The target is a transcriptional regulator from Novosphingobium album, possibly a single domain of it: MDHVELQLAMKAFRRAVAWCGSGAAFARRFGMKQQTVSYRLKNDIPLQSAEEVLSVEFATGISRHELRPDIYPIETPPSSGTPPGDASAAANPRTAAAG

The starting binder is an antibody Fv, numbered sequentially along each chain: VH: QVQLQQSGADLVRPGASVKLSCTASGFIFTKNWMHWVKQRPEQGLEWIGRILPEDGDTKYAPKFQDKATLTADTSSNTAYLQLSSLTSEDTAVYYCGRSIPKDSWGQGTTLTVSS VL: DIVMTQSQKLMSTSVGDRVSITCKASQIIDESLAWYQQKPGQSPKPLIYLADDRHTGVPDRFTGSGSGTDFTLTINNVQSDDLADYFCLQHDDGPFTFGAGTKLELK

Structure prediction before any mutation:
Amino acid sequence: MDHVELQLAMKAFRRAVAWCGSGAAFARRFGMKQQTVSYRLKNDIPLQSAEEVLSVEFATGISRHELRPDIYPIETPPSSGTPPGDASAAANPRTAAAG
Amino acid sequence: QVQLQQSGADLVRPGASVKLSCTASGFIFTKNWMHWVKQRPEQGLEWIGRILPEDGDTKYAPKFQDKATLTADTSSNTAYLQLSSLTSEDTAVYYCGRSIPKDSWGQGTTLTVSS
Amino acid sequence: DIVMTQSQKLMSTSVGDRVSITCKASQIIDESLAWYQQKPGQSPKPLIYLADDRHTGVPDRFTGSGSGTDFTLTINNVQSDDLADYFCLQHDDGPFTFGAGTKLELK
Repeated sequence: MDHVELQLAMKAFRRAVAWCGSGAAFARRFGMKQQTVSYRLKNDIPLQSAEEVLSVEFATGISRHELRPDIYPIETPPSSGTPPGDASAAANPRTAAAG
Repeated sequence: QVQLQQSGADLVRPGASVKLSCTASGFIFTKNWMHWVKQRPEQGLEWIGRILPEDGDTKYAPKFQDKATLTADTSSNTAYLQLSSLTSEDTAVYYCGRSIPKDSWGQGTTLTVSS
Repeated sequence: DIVMTQSQKLMSTSVGDRVSITCKASQIIDESLAWYQQKPGQSPKPLIYLADDRHTGVPDRFTGSGSGTDFTLTINNVQSDDLADYFCLQHDDGPFTFGAGTKLELK
């Protein structure tokens, strides 16, 4: 992960933490140890697993493309409206409606 | 464009109840905590509570637990603050706000409780 | 409840100066602190969250710092438009609580 991608991932991670209220609240909601969350925030370590990323996306609406842009680069979605994968349907950000 | 449109100013009598509204647009309403804050000139800003519209999960400050009821209507993207048994202490400006990081505040609703 | 103390109620400054506004929490809140600006008759405007992360559209001359219990909002190159009340908010533990505010005015 390059420096720009890391900064973006950490910004998204901090937004998810703030969404919960705090690192402690984030840890409780996502089944992590508070010390792990605090350590990652202090040392610029983004979310590490697909399970972590997708769980956070599902709960908060913060996109996997922001949480780990190195793993989930921004792609132009198919114009035909290809549906999201079934396993991630509820975790996908809502397709921007007209308007 | 994130917008939080709050209901207009209200004048009510002591003992009544009131329901203030906050209609949201420009973001995913169900996934964002909707906060309510009370402001009085000499008492400053007081956090009332928050609601997650997706599942109705609510948190209240202890001071407001028997005064305020937070609800949300996902079909109209509207959050509500209901205040019961109104007294002069409830005269204030009430703000709705979206949670951090996209922390946007409505314009406020002035509530006046007067006999 | 976590008490947020802004010991400076009023600060006088001049255009072009550097000003530091402080906020102290009654217990450790790590980085869960936000700063707001409010002008008379307006709703509070968000400046900073998680101690040092600026909201979109907030000028670089506003910087947040601190962790644990002691936090600072620094305004570099103060402009006349920066004259307002500034509030901190802890967003660590419920209930969320605000500081009493610091008013910034010109000398």

The site is mostly helical, centered on the target's stretch from R14 to S22. Heavy W33 and L52 lie against target W19, while heavy I100 and light Y49 and L50 cover target A18. Heavy K31, heavy R50 and light H91 hydrogen-bond to the target's backbone. All structures and binding effects here are computed, not measured, and may be mistaken.

The first variant combines heavy I100P, at a residue resting on target A18, with light D92Y, at one that grazes target G21 and S22. It scores far below the starting sequence. No reliable binding mode emerges, so neither substitution can be singled out.

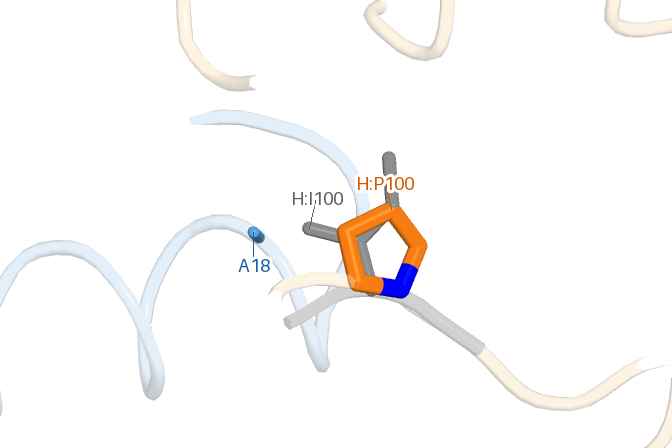
Heavy I100P near target A18, overlaid on the parent pose, with the old side chain gray, the new one orange and the target blue. Here and below, any dashes link polar atoms that lie close in one sampled model; the text goes by what most predictions agree on, which may be fewer bonds.

Next come heavy P101N, light D53Y and light H91L. P101 contacts target R15, D53 skims target K11 and R14, and H91 bonds to the target G21 backbone. The set is predicted to be strongly deleterious. The pose becomes uncertain, perhaps because leucine cannot make histidine's hydrogen bond and tyrosine removes an acid near basic residues.

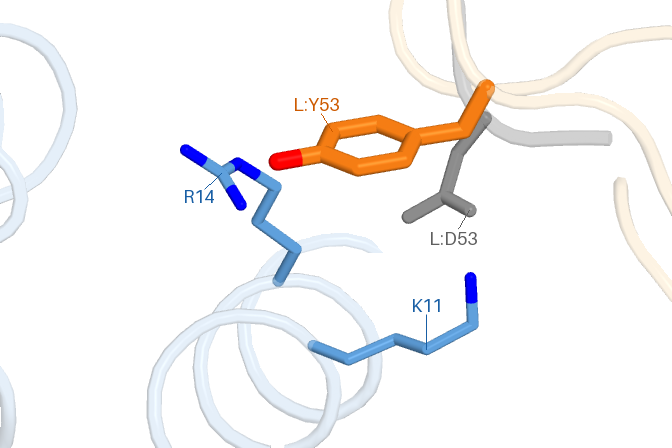
Light D53Y near target K11 and R14, on the parent pose.

Heavy K31T and W33I alter CDR-H1, where K31 hydrogen-bonds to target W19 and F58, and W33 both touches W19 and bonds to its backbone. This pair is expected to reduce affinity sharply, and the antibody has no dependable placement. Threonine probably lacks lysine's reach, and isoleucine offers less surface than an indole.

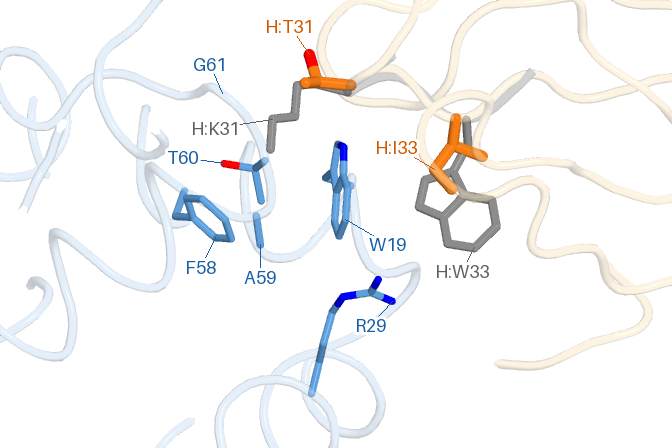
Heavy K31T and W33I near target W19, R29 and F58 to G61, on the parent pose.

Heavy S99N changes a residue at the edge of target W19, and light L50Y one that covers target R14 and A18. The result is computed to be highly unfavorable. With no settled complex to inspect, crowding by the larger side chains is only a guess.

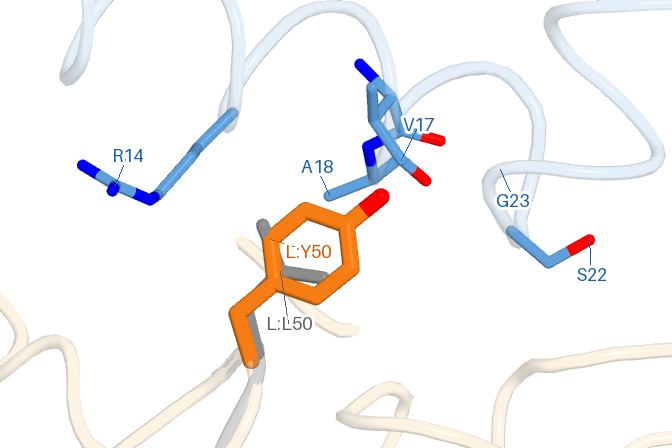
Light L50Y near target R14, V17, A18, S22 and G23, on the parent pose.

Heavy I100P, at the contact with target A18, is now paired with light H91T, at the hydrogen bond to target G21. The modelled interface improves. P100 still meets A18, while T91 keeps the backbone bond and also nestles against G21. Elsewhere, heavy D57 gains a salt bridge to target R29, and light S32 settles against target S22. Alanine and glycine barely protrude, so compact partners may let the antibody sit closer. I100P fared very differently in the first variant, which shows how much its companion matters. Both substitutions enter the parent sequence, the best design so far.

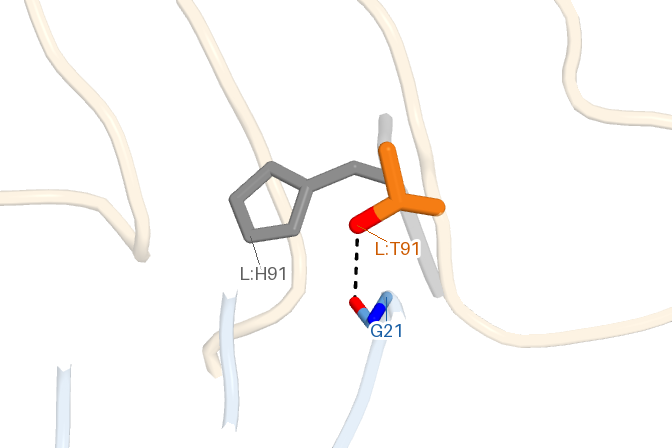
Light H91T beside target G21.

In this parent, light L50 covers target R14, V17 and A18 and bonds to R14 through its backbone, while the backbone of light D92 bonds to target S22. The variant with light L50V and D92T scores far below it and yields no trustworthy pose. Valine may be too short to span leucine's patch.

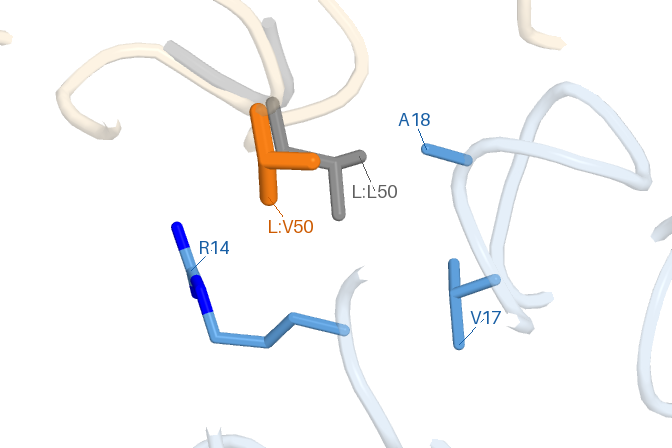
Light L50V near target R14, V17 and A18, on the parent pose.

Heavy G26N, R50F and L52I follow. G26 has no lasting target contact, R50 bonds to the target C20 backbone, and L52 leans on target W19. A large loss of affinity is predicted, with the docking left unresolved. Phenylalanine cannot donate arginine's hydrogen bond, and isoleucine's different branching may suit W19 poorly.

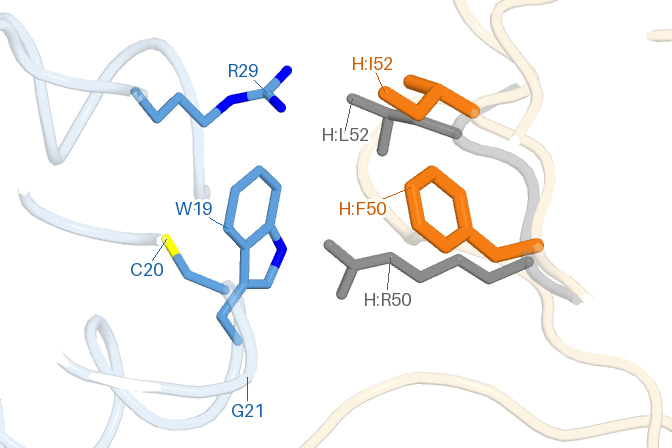
Heavy R50F and L52I near target W19, C20, G21 and R29, on the parent pose.

Another variant joins heavy F27Y, away from steady contact, heavy W33Q, at target W19, and light Y49W, at a framework residue against target R15 and A18. It is computed to be very unfavorable, and its orientation is unclear. Glutamine gives up the aromatic face beside W19, while tryptophan may overfill position 49.

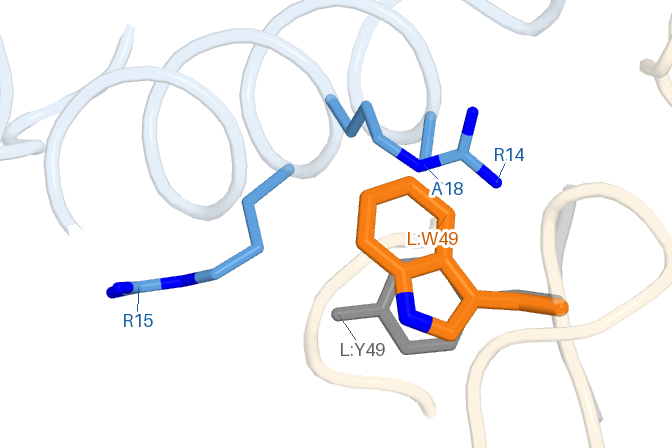
Light Y49W near target R14, R15 and A18, on the parent pose.

Heavy S99L modifies the marginal contact with target W19, and light Y49R replaces the ring over target R15 and A18. The modelled interface deteriorates severely, leaving no well-defined pose. One plausible cause is an added positive charge close to the target's arginines.

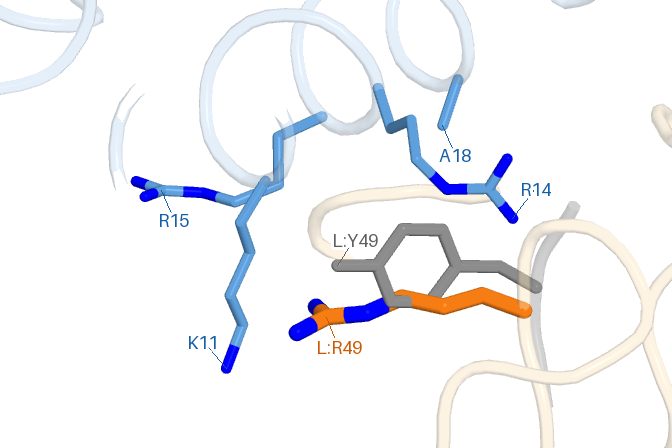
Light Y49R near target K11, R14, R15 and A18, on the parent pose.

Light D52E and D53N change neighboring aspartates that each form a salt bridge with target R14. This variant scores below the parent. The antibody adopts a different pose, in which E52 has no stable contact and N53 only brushes R14. Asparagine drops the charge and glutamate moves it outward, so both charge and position probably matter.

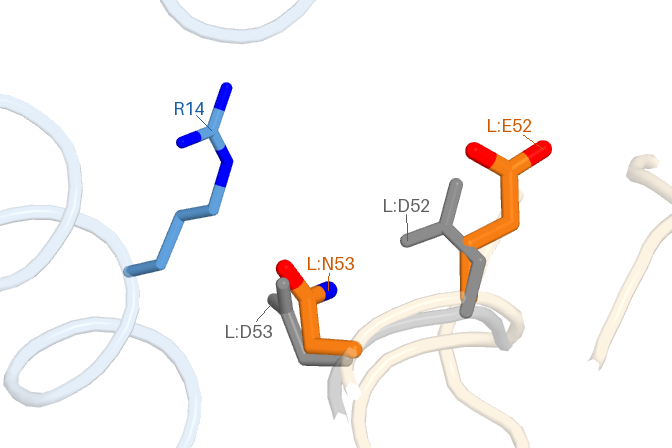
Light D52E and D53N near target R14, with the parent laid onto the variant's pose.

Heavy K102L, light D92Y and light G94D are tested together. In the parent, only D92 among them engages the target steadily, through its backbone bond to S22. The combination is predicted to be beneficial. Y92 trades that bond for glancing contacts with target G21, S22, A24 and Q34, and L102 and D94 make no persistent contact. Heavy K31 now also rests against target T60 and G61, and heavy P101 moves from target R15 to A18. The bonds from heavy R50 to target C20 and heavy D57 to target R29 are lost. Removing a lysine near a basic helix may help, but the contacts do not clearly explain the gain. All three substitutions join the parent sequence.

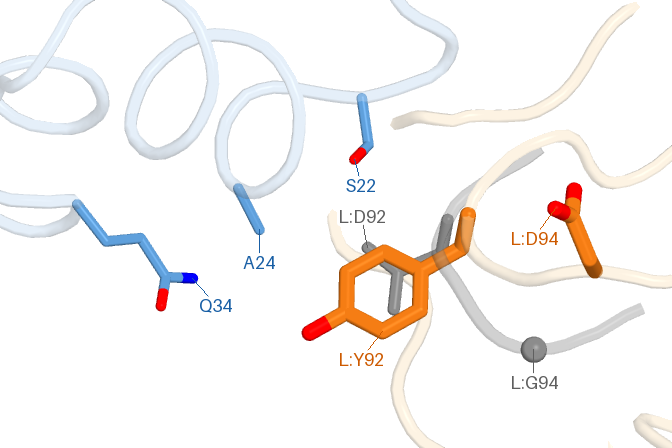
Light D92Y and G94D, with target S22, A24 and Q34.

Heavy P100I and light T91H restore the starting residues where proline meets target A18 and threonine bonds to and sits against target G21. The reversion scores far below the parent. The pose shifts: I100 touches A18 and W19, and H91 keeps the hydrogen bond but loses the close fit to G21. This supports the idea that the compact pair seats the antibody better, without separating their contributions.

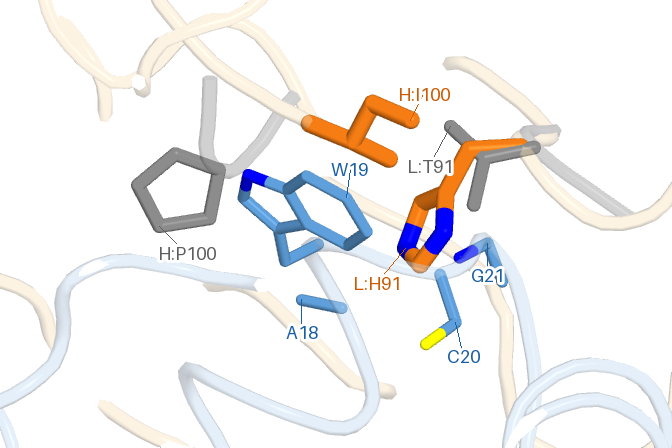
Heavy P100I and light T91H near target A18 to G21, with the parent laid onto the variant's pose.

The next substitutions are heavy F27W, heavy K31L and light R54Q. F27 and R54 lightly touch target A98 and K11, respectively, while K31 bonds to target W19 and F58 and lies along T60 and G61. They are expected to reduce affinity greatly, and no convincing complex forms. Leucine's inability to replace lysine's side-chain bond to the F58 backbone is a likely contributor.

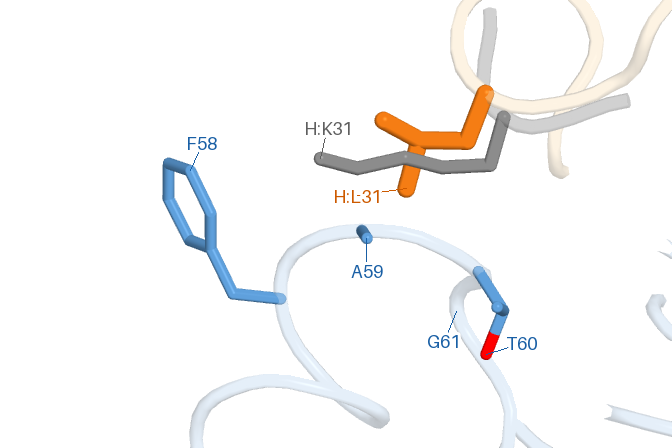
Heavy K31L near target F58 to G61, on the parent pose.

Light Y49T, L50V and D53N act on the cover over target A18, the patch spanning target R14 to A18, and the salt bridge to R14, respectively. The trio is predicted to be severely deleterious, with an uncertain pose. Shrinking both nonpolar contacts while removing the charge probably leaves little to hold this helix.

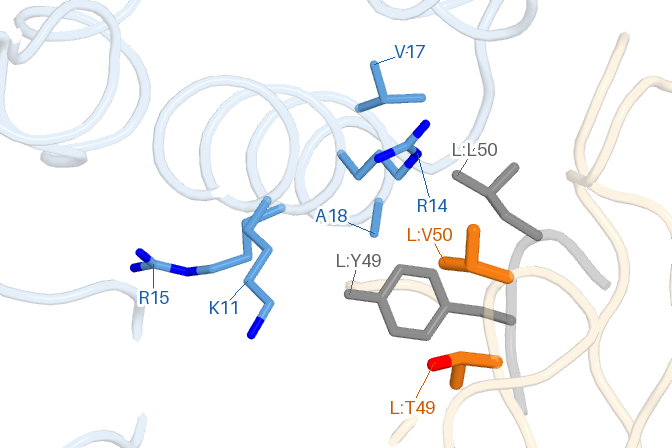
Light Y49T and L50V with target K11, R14, R15, V17 and A18.

Heavy G26F changes a residue without regular target contact, and heavy W33T one that lies against target W19. The modelled interface deteriorates drastically and cannot be placed reliably. Loss of the indole is the more direct explanation, though replacing glycine could also distort the loop.

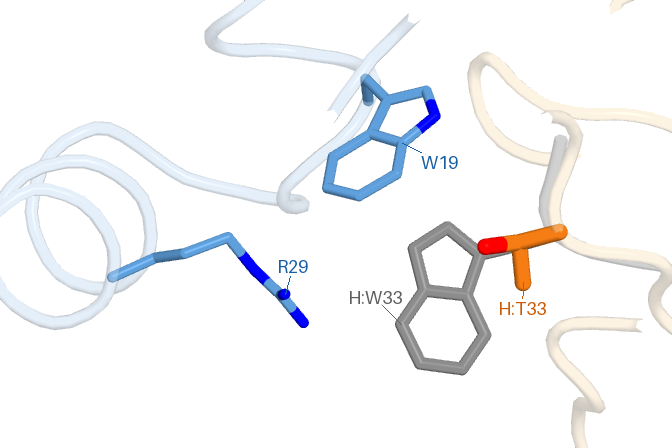
Heavy W33T near target W19 and R29, on the parent pose.

Heavy W33V, heavy P100L and light T91Y replace partners of target W19, A18 and G21, respectively. The outcome is computed to be strongly unfavorable, and the binding mode is doubtful. Valine may leave a gap beside W19, while the two bulkier residues may push the helix away.

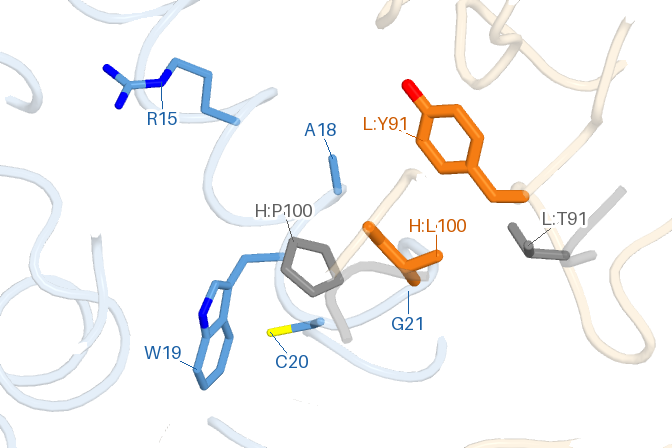
Heavy P100L and light T91Y with target R15 and A18 to G21.

Heavy N32P, light S32N and light Y92P affect a faint contact with target W19, a closer one with target S22, and loose contacts around target G21 to A24 and Q34, respectively. This variant scores far below the parent, without a credible pose. The prolines may strain their loops, or asparagine may crowd S22.

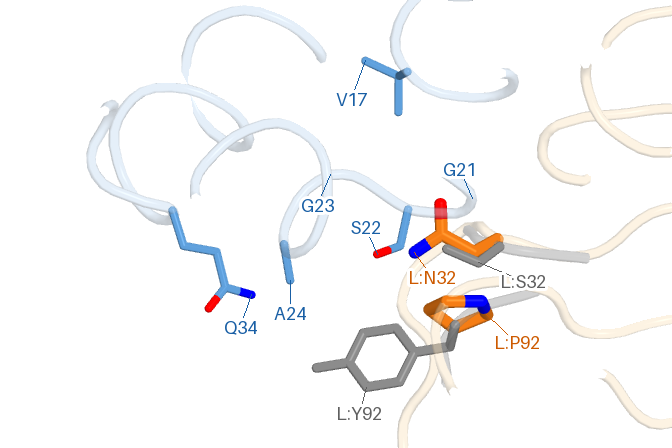
Light S32N and Y92P near target V17, G21 to A24 and Q34, on the parent pose.

The best design carries heavy I100P and K102L with light H91T, D92Y and G94D. It scores far above the start, with a confidently predicted interface: VH: QVQLQQSGADLVRPGASVKLSCTASGFIFTKNWMHWVKQRPEQGLEWIGRILPEDGDTKYAPKFQDKATLTADTSSNTAYLQLSSLTSEDTAVYYCGRSPPLDSWGQGTTLTVSS VL: DIVMTQSQKLMSTSVGDRVSITCKASQIIDESLAWYQQKPGQSPKPLIYLADDRHTGVPDRFTGSGSGTDFTLTINNVQSDDLADYFCLQTYDDPFTFGAGTKLELK

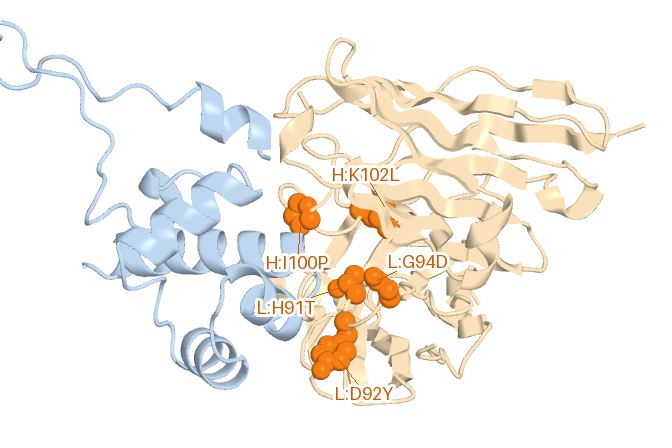
The final complex, with the target pale blue, the binder pale orange and the substituted side chains as orange spheres.

For this target, the predictions favor compact residues against A18 and G21: prolines at heavy 100 and 101, and a small hydrogen-bonding threonine at light 91. Target W19 is best served by the broad ring of heavy W33, backed by heavy L52, while the long, polar heavy K31 reaches the target F58 backbone. Light Y49 and L50 supply nonpolar cover around target V17 and A18, light D53 offers an acid to target R14, and the small light S32 meets target S22.

The predictions argue against shrinking heavy W33 or K31, adding bulk at heavy 100 or light 91, resizing light Y49 or L50, and removing negative or adding positive charge near target R14 and R15. Because every variant changes several residues, these preferences are inferred from combinations, and a substitution that scores poorly in one can still be favorable in another.